Target, a LytR/AlgR family response regulator transcription factor from Perlabentimonas gracilis (possibly one domain of it): MTLYNRKLQVPFRGKSRLLPLDEILYACWKDGKTIIHAKEIDGLWLAKPLKEVEETLVPLGFARVNHSTLVNLNHVTKLQGHPERYVLVSGTHRIDVSQRKYPHIRQLLTQR
Starting binder, a nanobody: QVQLVESGGGLVQAGGSLRLACIASGRTSSIYFMAWFRQAPGKEREFVAAISRSGGTTYYGESVKGRFTISRDNAKNTVYLQMNRLKPEDTAVYFCAATDAEGGVLGEPESYDFWGQGTQVTVSS

Computed backbone of the complex, before any changes:
Amino acid sequence: MTLYNRKLQVPFRGKSRLLPLDEILYACWKDGKTIIHAKEIDGLWLAKPLKEVEETLVPLGFARVNHSTLVNLNHVTKLQGHPERYVLVSGTHRIDVSQRKYPHIRQLLTQR
Amino acid sequence: QVQLVESGGGLVQAGGSLRLACIASGRTSSIYFMAWFRQAPGKEREFVAAISRSGGTTYYGESVKGRFTISRDNAKNTVYLQMNRLKPEDTAVYFCAATDAEGGVLGEPESYDFWGQGTQVTVSS
Repeated sequence: MTLYNRKLQVPFRGKSRLLPLDEILYACWKDGKTIIHAKEIDGLWLAKPLKEVEETLVPLGFARVNHSTLVNLNHVTKLQGHPERYVLVSGTHRIDVSQRKYPHIRQLLTQR
Repeated sequence: QVQLVESGGGLVQAGGSLRLACIASGRTSSIYFMAWFRQAPGKEREFVAAISRSGGTTYYGESVKGRFTISRDNAKNTVYLQMNRLKPEDTAVYFCAATDAEGGVLGEPESYDFWGQGTQVTVSS
């Protein structure tokens, strides 16, 4: 998985697709695959560990919020800490933030 | 290789239900996803639903969400499509598809390498 001019190059059946980083909302680990949720594309999957995707994207404004989900912080519209810890991504996607991750996520979102 | 055989199509009145089955055979252990697509005359294939090998991940096209349910029985290598509250616009040939690729987009037909021959579903008003 590579970056090219602020686009993520993702493999696709012997081809590649260039996905702008701004299109990516979150990625999750499920059923042995990384599922990328983007504005214009739903159901994009990669047979790659989420940790590999995390290592590429965290320097670019993404954060791991729990054991299975990596979120584009530029699309977070709400952070809730009580009674439950979660973020809203793009105003509609509620994603739980683990207790262990919450202080770091709050710090990243408030440093703006 | 993987062979896919659909069954369960037929004629049904609007508001009725059908259950399609897709039996997979061959090298099925490498399949990441199985899916249903449909094609009405003169139209392109439309994504209906997809399910992961484990059954833990399902996806639905917007036109069928809430009415159709995809499921699987791994002991039988069979994927089912339960179609409820059928409408005349659901009339199409329904195709089972499968992919062993290491990446793709679930709703795009080009992501799938293996296809069944299709089964006709006709919904009368």

The structures here are computed, and so is every change in binding: these are predictions, not measurements.

### Step 1: Thr57 to Gln

Thr57, in the binder's CDR2, packs on the target's Lys30 and hydrogen-bonds to the target's Asp31 through both its backbone and its side chain. Gln is also polar, but longer. Can it take over?

With this swap the nanobody is expected to be a weaker binder than the starting design, which stays as the reference. The model doesn't settle on a placement for Gln57, so its contacts can't be read. Gln can hydrogen-bond too, so polarity alone doesn't explain the loss, and the cause stays open.

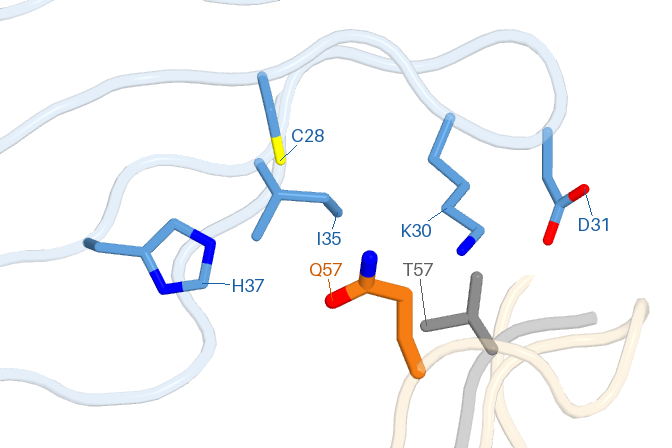
Thr57 to Gln, with the old side chain in gray, the new one in orange and the target's Cys28, Lys30, Asp31, Ile35 and His37 in blue. These views use one predicted model apiece and draw its polar contacts as dashes; the text follows the consensus of the predictions, so the two can differ.

### Step 2: Phe33 to Met

Phe33, in CDR1, lays its aromatic ring against the target's Lys33 and Trp45. Met is also hydrophobic, but flexible and without a ring. Does the trade hold up?

Predicted affinity falls by a large margin, and Phe33 stays. No dependable position emerges for Met33. The swap gives up an aromatic side chain facing Trp45, but without a trustworthy placement, whether that is the cause can't be told.

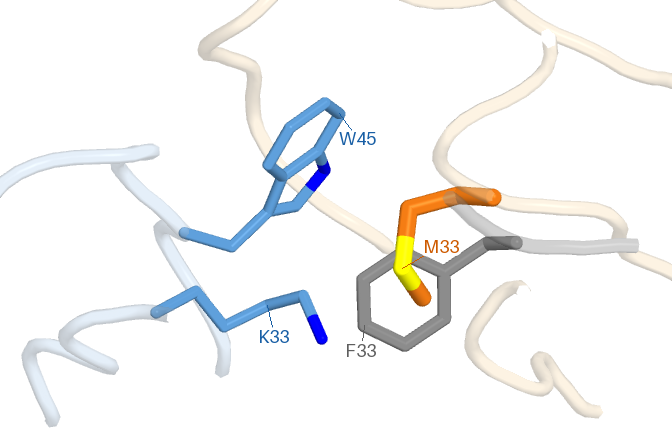
Phe33 to Met, shown with the target's Lys33 and Trp45.

### Step 3: Glu108 to Arg

Glu108, in CDR3, forms a salt bridge with the target's Arg17. What happens when the negative side chain becomes a positive one?

The swap is computed to be strongly unfavorable, and the reference keeps Glu108. The modelled position of Arg108 is too uncertain to interpret, but the charges offer a likely reason: two positive side chains repel each other where an attracting pair used to be.

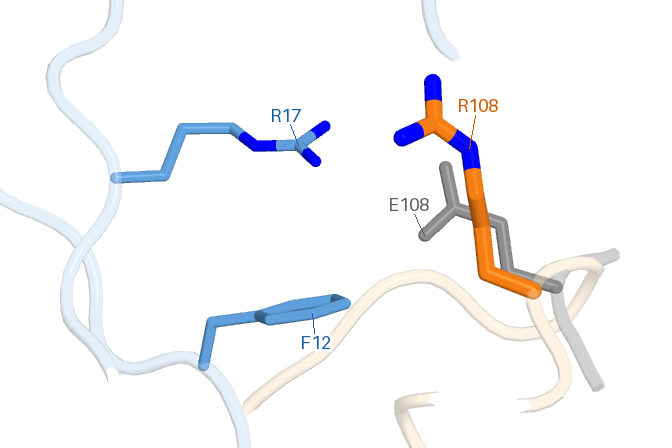
Glu108 to Arg, shown with the target's Phe12 and Arg17.

### Step 4: Gly56 to Ser, Thr57 to Gln and Gly103 to Asp

Three swaps now go in together. In CDR2, Gly56 hydrogen-bonds through its backbone to the target's Lys30, while Thr57 packs on Lys30 and hydrogen-bonds to Asp31. In CDR3, Gly103 makes only slight contact with the target's Phe12, Arg13, Trp45 and Leu46. Can the set succeed, given that Gln57 has already been tried alone?

This time there is a predicted gain, and all three swaps are carried into the new reference. Ser56 hydrogen-bonds to Asp31, and Gln57 packs on Lys30. Asp103 packs on Pro11, Phe12 and Leu46, and its side chain hydrogen-bonds to the backbone of Arg13. Tyr32, in CDR1, also picks up contacts with Asp31. New polar contacts may be what helps, but the credit can't be divided among the three.

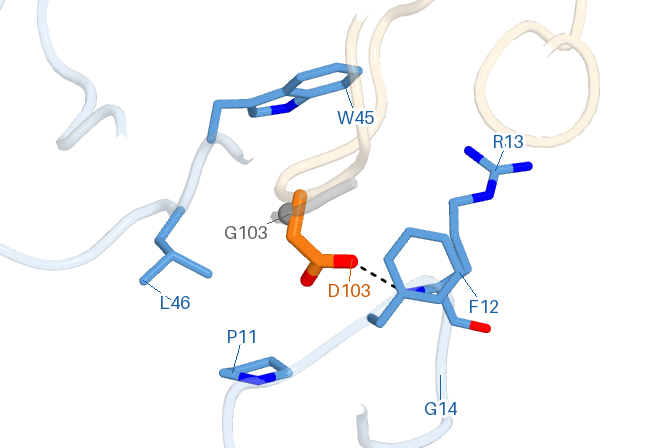
Gly103 to Asp, shown with the target's Pro11, Phe12, Arg13, Gly14, Trp45 and Leu46.

### Step 5: Ser111 to Met

Ser111, in CDR3, is small. It packs on the target's Trp45, and its backbone hydrogen-bonds to Arg13. Would a longer, greasier side chain cover Trp45 better?

Against the reference, this nanobody is expected to be a much weaker binder, so Ser111 remains. Met111 has no reliable modelled position. One plausible reason is size: Met is far bulkier than Ser and may not fit where Ser sits.

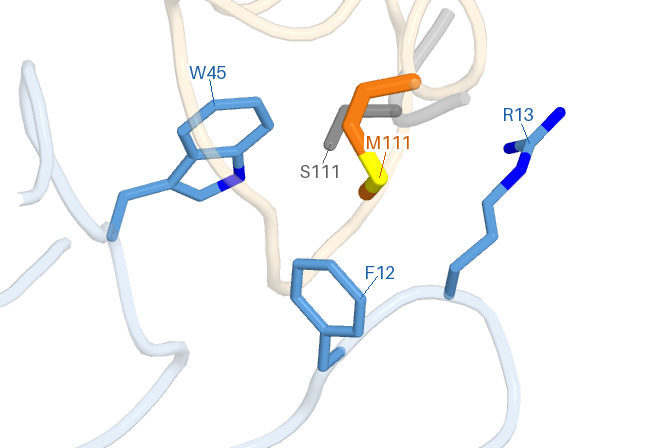
Ser111 to Met, shown with the target's Phe12, Arg13 and Trp45.

### Step 6: Ser56 to Asn

Ser56, now part of the reference, hydrogen-bonds to the target's Asp31. Asn is polar as well, and slightly larger. Does it do the job as well?

Predicted affinity hardly moves, and the reference keeps Ser56. Asn56 holds no lasting contact with the target, and Tyr32 loses its contacts with Lys30 and Asp31. Since those losses cost so little, the hydrogen bond from Ser56 probably contributes little to predicted binding.

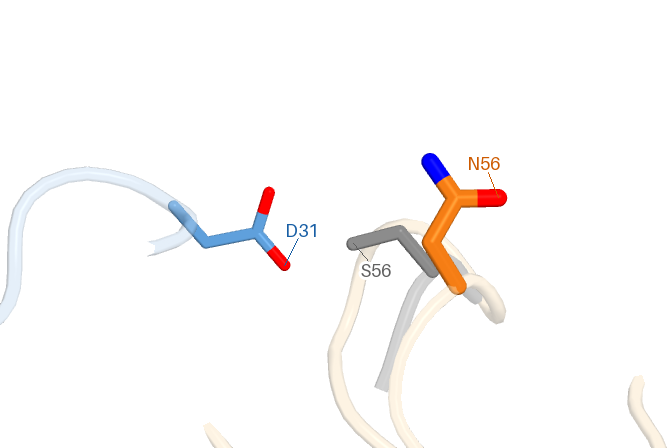
Ser56 to Asn, shown with the target's Asp31.

### Step 7: Ser52 to Pro, Leu106 to Ala and Ser111 to Gly

Ser52, in CDR2, hydrogen-bonds to the target's Asp31. Leu106, in CDR3, packs on Asp42, Gly43 and Trp45 and pairs backbone to backbone with Gly43. Ser111 packs on Trp45 and hydrogen-bonds to Arg13 through its backbone. What if all three side chains are trimmed or replaced at once?

The result is a predicted loss, and none of the swaps is kept. Pro52 only grazes Asp31, Ala106 keeps the backbone pairing but not the packing, and Gly111 has no stable contact. Less hydrophobic surface at position 106 is a possible reason, though the three effects can't be separated.

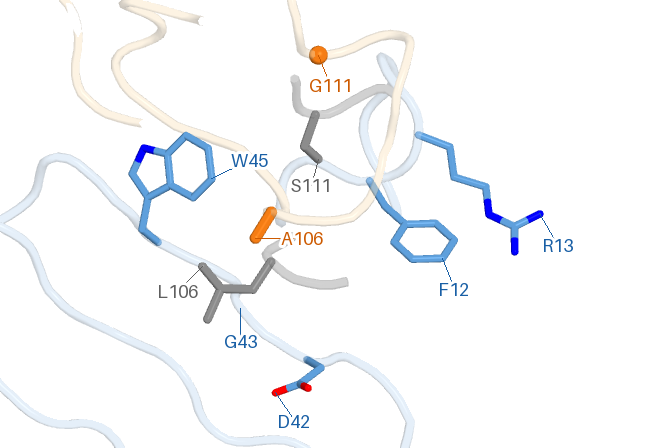
Leu106 to Ala and Ser111 to Gly, shown with the target's Phe12, Arg13, Asp42, Gly43 and Trp45.

### Step 8: Ser52 to Ala

Here position 52 changes alone. Ser52 hydrogen-bonds to the target's Asp31, and Ala has no side-chain group that can do so. How much is that bond worth?

Very little, by this estimate: the swap is computed to be neutral, and Ser52 stays in the reference. Ala52 has only a slight brush with Asp31, and Tyr32 again loses its contacts with Lys30 and Asp31. This hydrogen bond seems dispensable by itself.

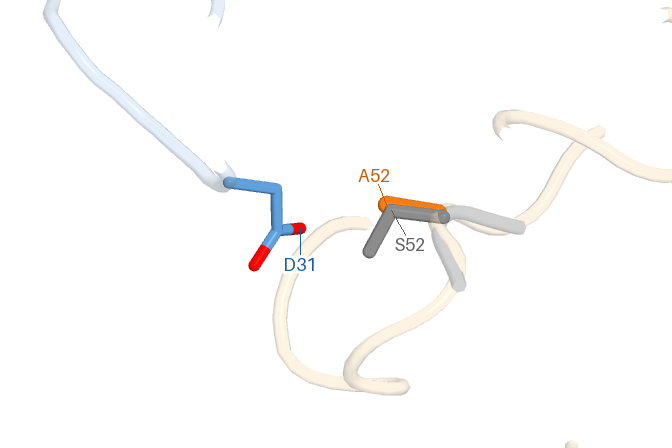
Ser52 to Ala, shown with the target's Asp31.

### Step 9: Ser56 to Thr

Thr keeps the hydroxyl group of Ser56 and adds a methyl group. Ser56 hydrogen-bonds to the target's Asp31. Is the slightly larger version an improvement?

Neither a gain nor a loss of note is predicted, so the reference is unchanged. Thr56 makes only a marginal contact with Asp31, without the hydrogen bond. As with Asn, the position appears tolerant of small polar side chains.

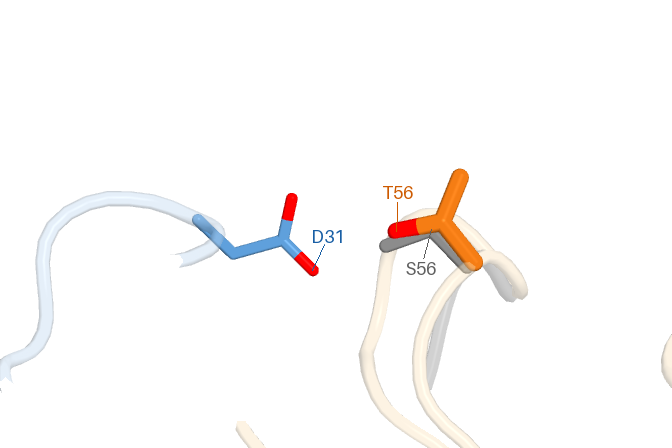
Ser56 to Thr, shown with the target's Asp31.

### Step 10: Tyr59 to Met

Tyr59, in CDR2, has only light contact with the target's Ile35, His37 and Asp42. Could a flexible hydrophobic side chain find more to hold?

It does find more, yet the nanobody is expected to bind about as well as the reference, which keeps Tyr59. Met59 packs on Asp42 and Gly43, while Phe33 and Gln57 both reach Ile35. Tyr32 loses its contacts with Lys30 and Asp31, which may offset the gains.

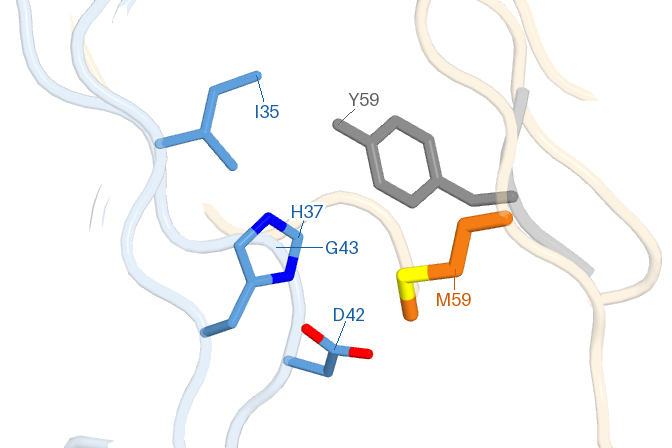
Tyr59 to Met, shown with the target's Ile35, His37, Asp42 and Gly43.

### Step 11: Phe33 to Met

The swap from step 2 returns in a changed setting. The reference now carries Ser56, Gln57 and Asp103, and Phe33 packs on the target's Trp45 but no longer on Lys33. Does the background matter?

It does: predicted affinity rises, and Met33 joins the reference. The contacts don't explain why, because Met33 has no lasting contact with the target and Tyr32 loses its contacts with Lys30 and Asp31. The lesson is that a swap's predicted effect can depend on the residues around it.

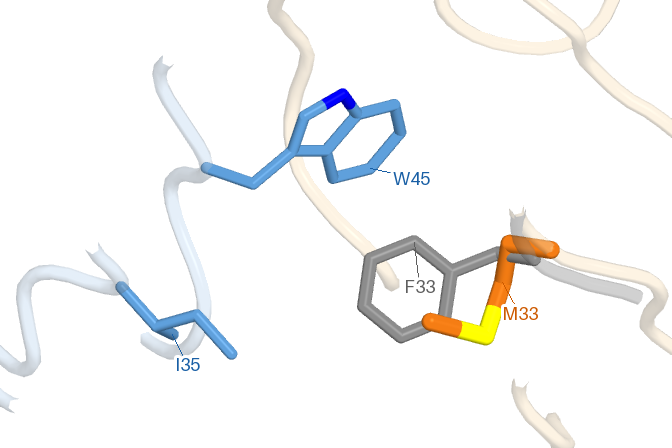
Phe33 to Met, shown with the target's Ile35 and Trp45.

### Step 12: Asp103 to Met

Asp103 packs on the target's Pro11, Phe12 and Leu46, and its side chain hydrogen-bonds to the backbone of Arg13. With so many hydrophobic neighbors, would Met suit the spot better?

A large predicted loss follows, and Asp103 stays. The model gives Met103 no clear position. Met has no charge and can't replace the hydrogen bond Asp makes, which is a likely part of the cost.

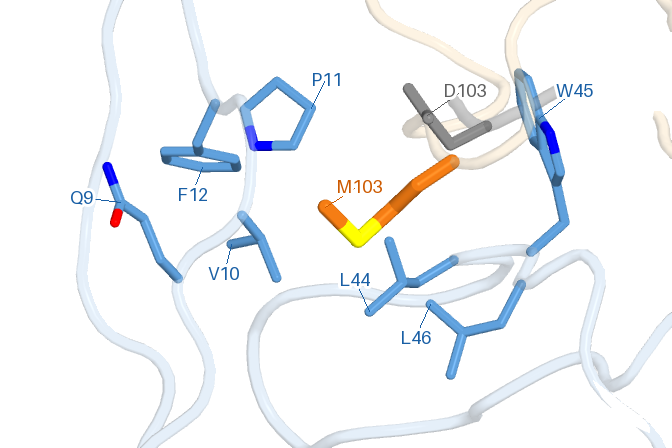
Asp103 to Met, shown with the target's Gln9, Val10, Pro11, Phe12, Leu44, Trp45 and Leu46.

### Step 13: Tyr32 to Phe, Ser111 to Phe and Asp113 to Gly

In the current reference, Tyr32 packs on the target's Lys33 and Trp45. Ser111 makes slight contact with Phe12, Arg13 and Trp45, and Asp113, in CDR3, forms a salt bridge with Arg13. What do two new aromatic rings and a lost charge add up to?

Together they are computed to be highly unfavorable, and all three are dropped. None of the new residues has a dependable placement. Losing the negative charge opposite Arg13 may contribute, as may the bulk at position 111, but this trio can't say which swap matters most.

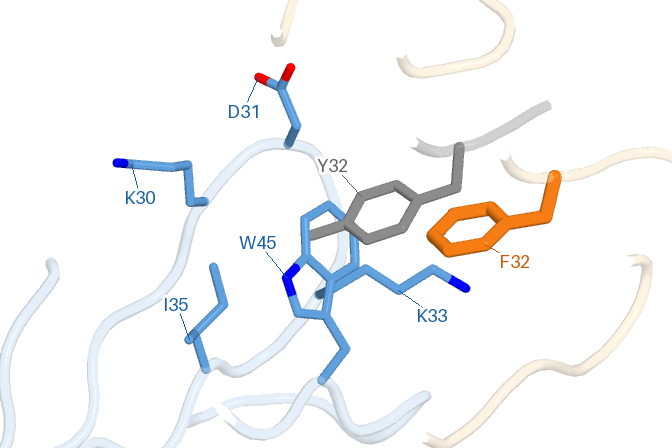
Tyr32 to Phe, shown with the target's Lys30, Asp31, Lys33, Ile35 and Trp45.

### Step 14: Tyr32 to Asn

Now Tyr32 is tested alone. Its ring packs on the target's Lys33 and Trp45, and Asn is smaller, polar and not aromatic. Can the rest of the interface compensate?

Apparently not: the variant is expected to be a far weaker binder, and Tyr32 is retained. Asn32 still packs on Lys33 but loses Trp45. Met33 moves onto Trp45, and Ser111 gains a backbone hydrogen bond to Arg13, without rescuing the prediction. The missing aromatic surface is the likely reason.

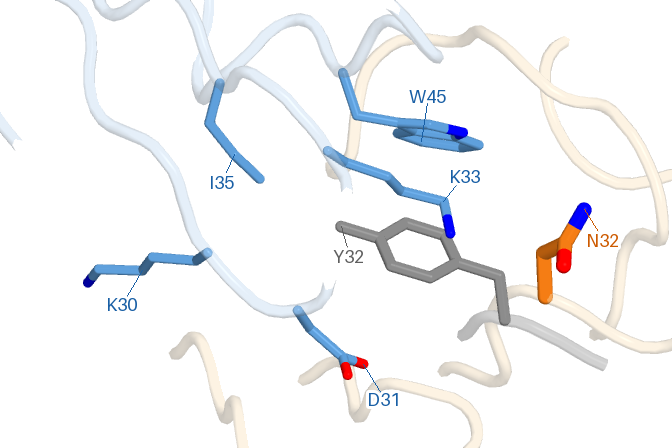
Tyr32 to Asn, shown with the target's Lys30, Asp31, Lys33, Ile35 and Trp45.

### Step 15: Tyr32 to Leu

Leu keeps a hydrophobic side chain at position 32 but has no ring. Is greasiness enough to replace Tyr32 against the target's Lys33 and Trp45?

Predicted affinity drops sharply once more, and the reference holds. Leu32 scarcely meets Lys33 and loses Trp45, despite new contacts elsewhere from Tyr59, Thr99 and Ser111. Alongside Asn, this suggests that an aromatic side chain is what counts here.

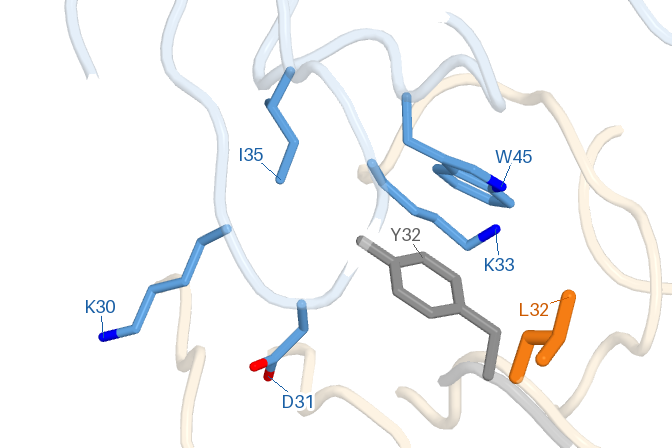
Tyr32 to Leu, shown with the target's Lys30, Asp31, Lys33, Ile35 and Trp45.

### Step 16: Leu106 to Ile

Leu106 packs on the target's Gly43 and Trp45 and pairs through its backbone with Gly43. Ile is the same size but branches closer to the backbone. Can so small a change register?

The model sees a gain, and Ile106 enters the reference. It keeps every contact Leu106 had, and Gln57 also packs on Ile35. The different shape may suit this spot a little better, but the contacts alone hardly account for the result.

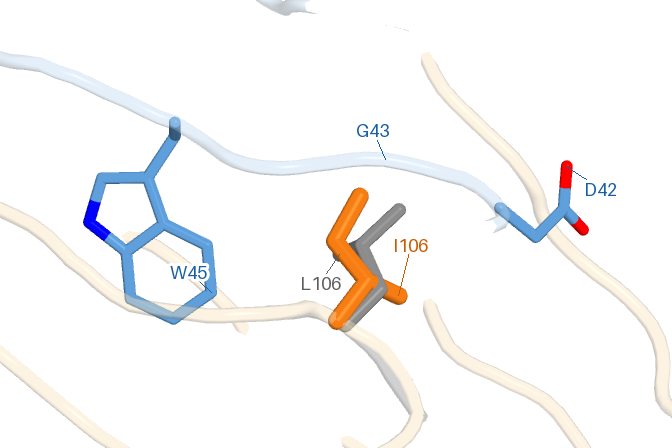
Leu106 to Ile, shown with the target's Asp42, Gly43 and Trp45.

### Step 17: Asp103 to Met

Met is tried at position 103 again, now beside Ile106. Asp103 still packs on the target's Pro11, Phe12 and Leu46 and hydrogen-bonds to the backbone of Arg13. Does the new background change the answer, as it did for Met33?

No: a large loss is predicted again, and Asp103 stays. This time Met103 has a readable position, packing on Val10, Leu44 and Leu46. Gln57 loses its contacts with Asp31 and Ile35. Hydrophobic packing seems not to make up for the lost polar contact with Arg13.

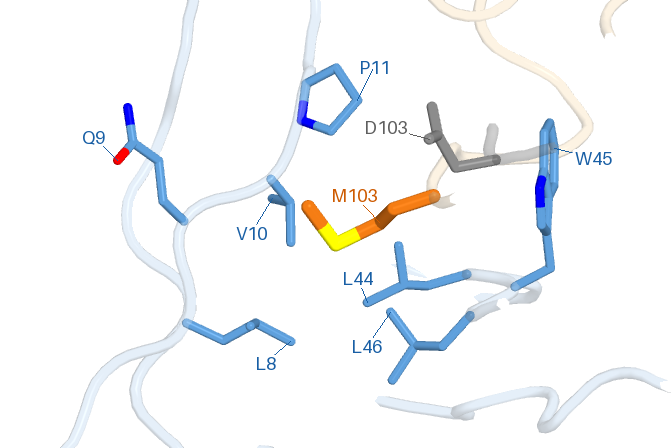
Asp103 to Met, shown with the target's Leu8, Gln9, Val10, Pro11, Leu44, Trp45 and Leu46.

### The design at the end

The last reference is the best of the series. It carries Met33, Ser56, Gln57, Asp103 and Ile106, and is expected to be a much stronger binder than the starting nanobody.

Final binder: QVQLVESGGGLVQAGGSLRLACIASGRTSSIYMMAWFRQAPGKEREFVAAISRSGSQTYYGESVKGRFTISRDNAKNTVYLQMNRLKPEDTAVYFCAATDAEDGVIGEPESYDFWGQGTQVTVSS

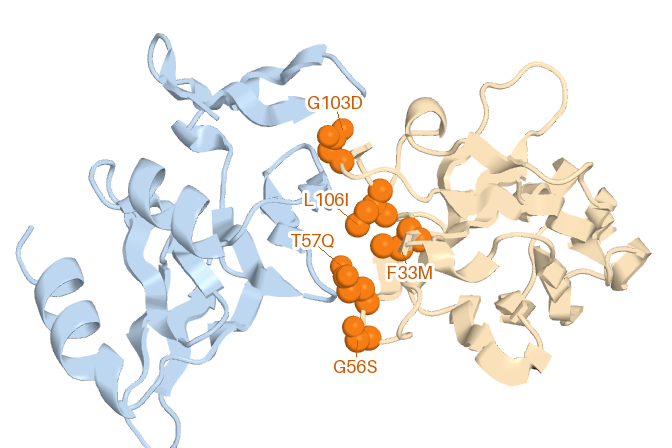
The whole final complex, with the target in pale blue, the binder in pale orange and the side chains that differ from the start as orange spheres.

### What this target wants from a binder

The predictions favor an aromatic side chain at position 32, against the target's Lys33 and Trp45; Asn and Leu both fail to replace Tyr there. They favor negative charge facing the target's arginines. Glu108 pairs with Arg17, and reversing its charge is costly. Asp113 pairs with Arg13, though its loss was tested only alongside other swaps.

At position 103, Asp is clearly preferred to Met, while its advantage over Gly was seen only as part of a set. Position 106 favors a branched hydrophobic residue, Ile over Leu, whose backbone pairs with Gly43. Position 111 seems to want a small residue: Met is costly alone, and Phe and Gly appear only in losing sets.

Positions 52, 56 and 59 tolerate the single swaps tried, so extra hydrogen bonds to Asp31 are a poor place to expect large gains. Positions 33 and 57 call for caution: Met33 and Gln57 each lose in the starting design, yet Met33 gains in a later one and Gln57 belongs to a set that gains. What to avoid is positive charge near Arg17, bulk at 111, and a purely hydrophobic side chain at 103.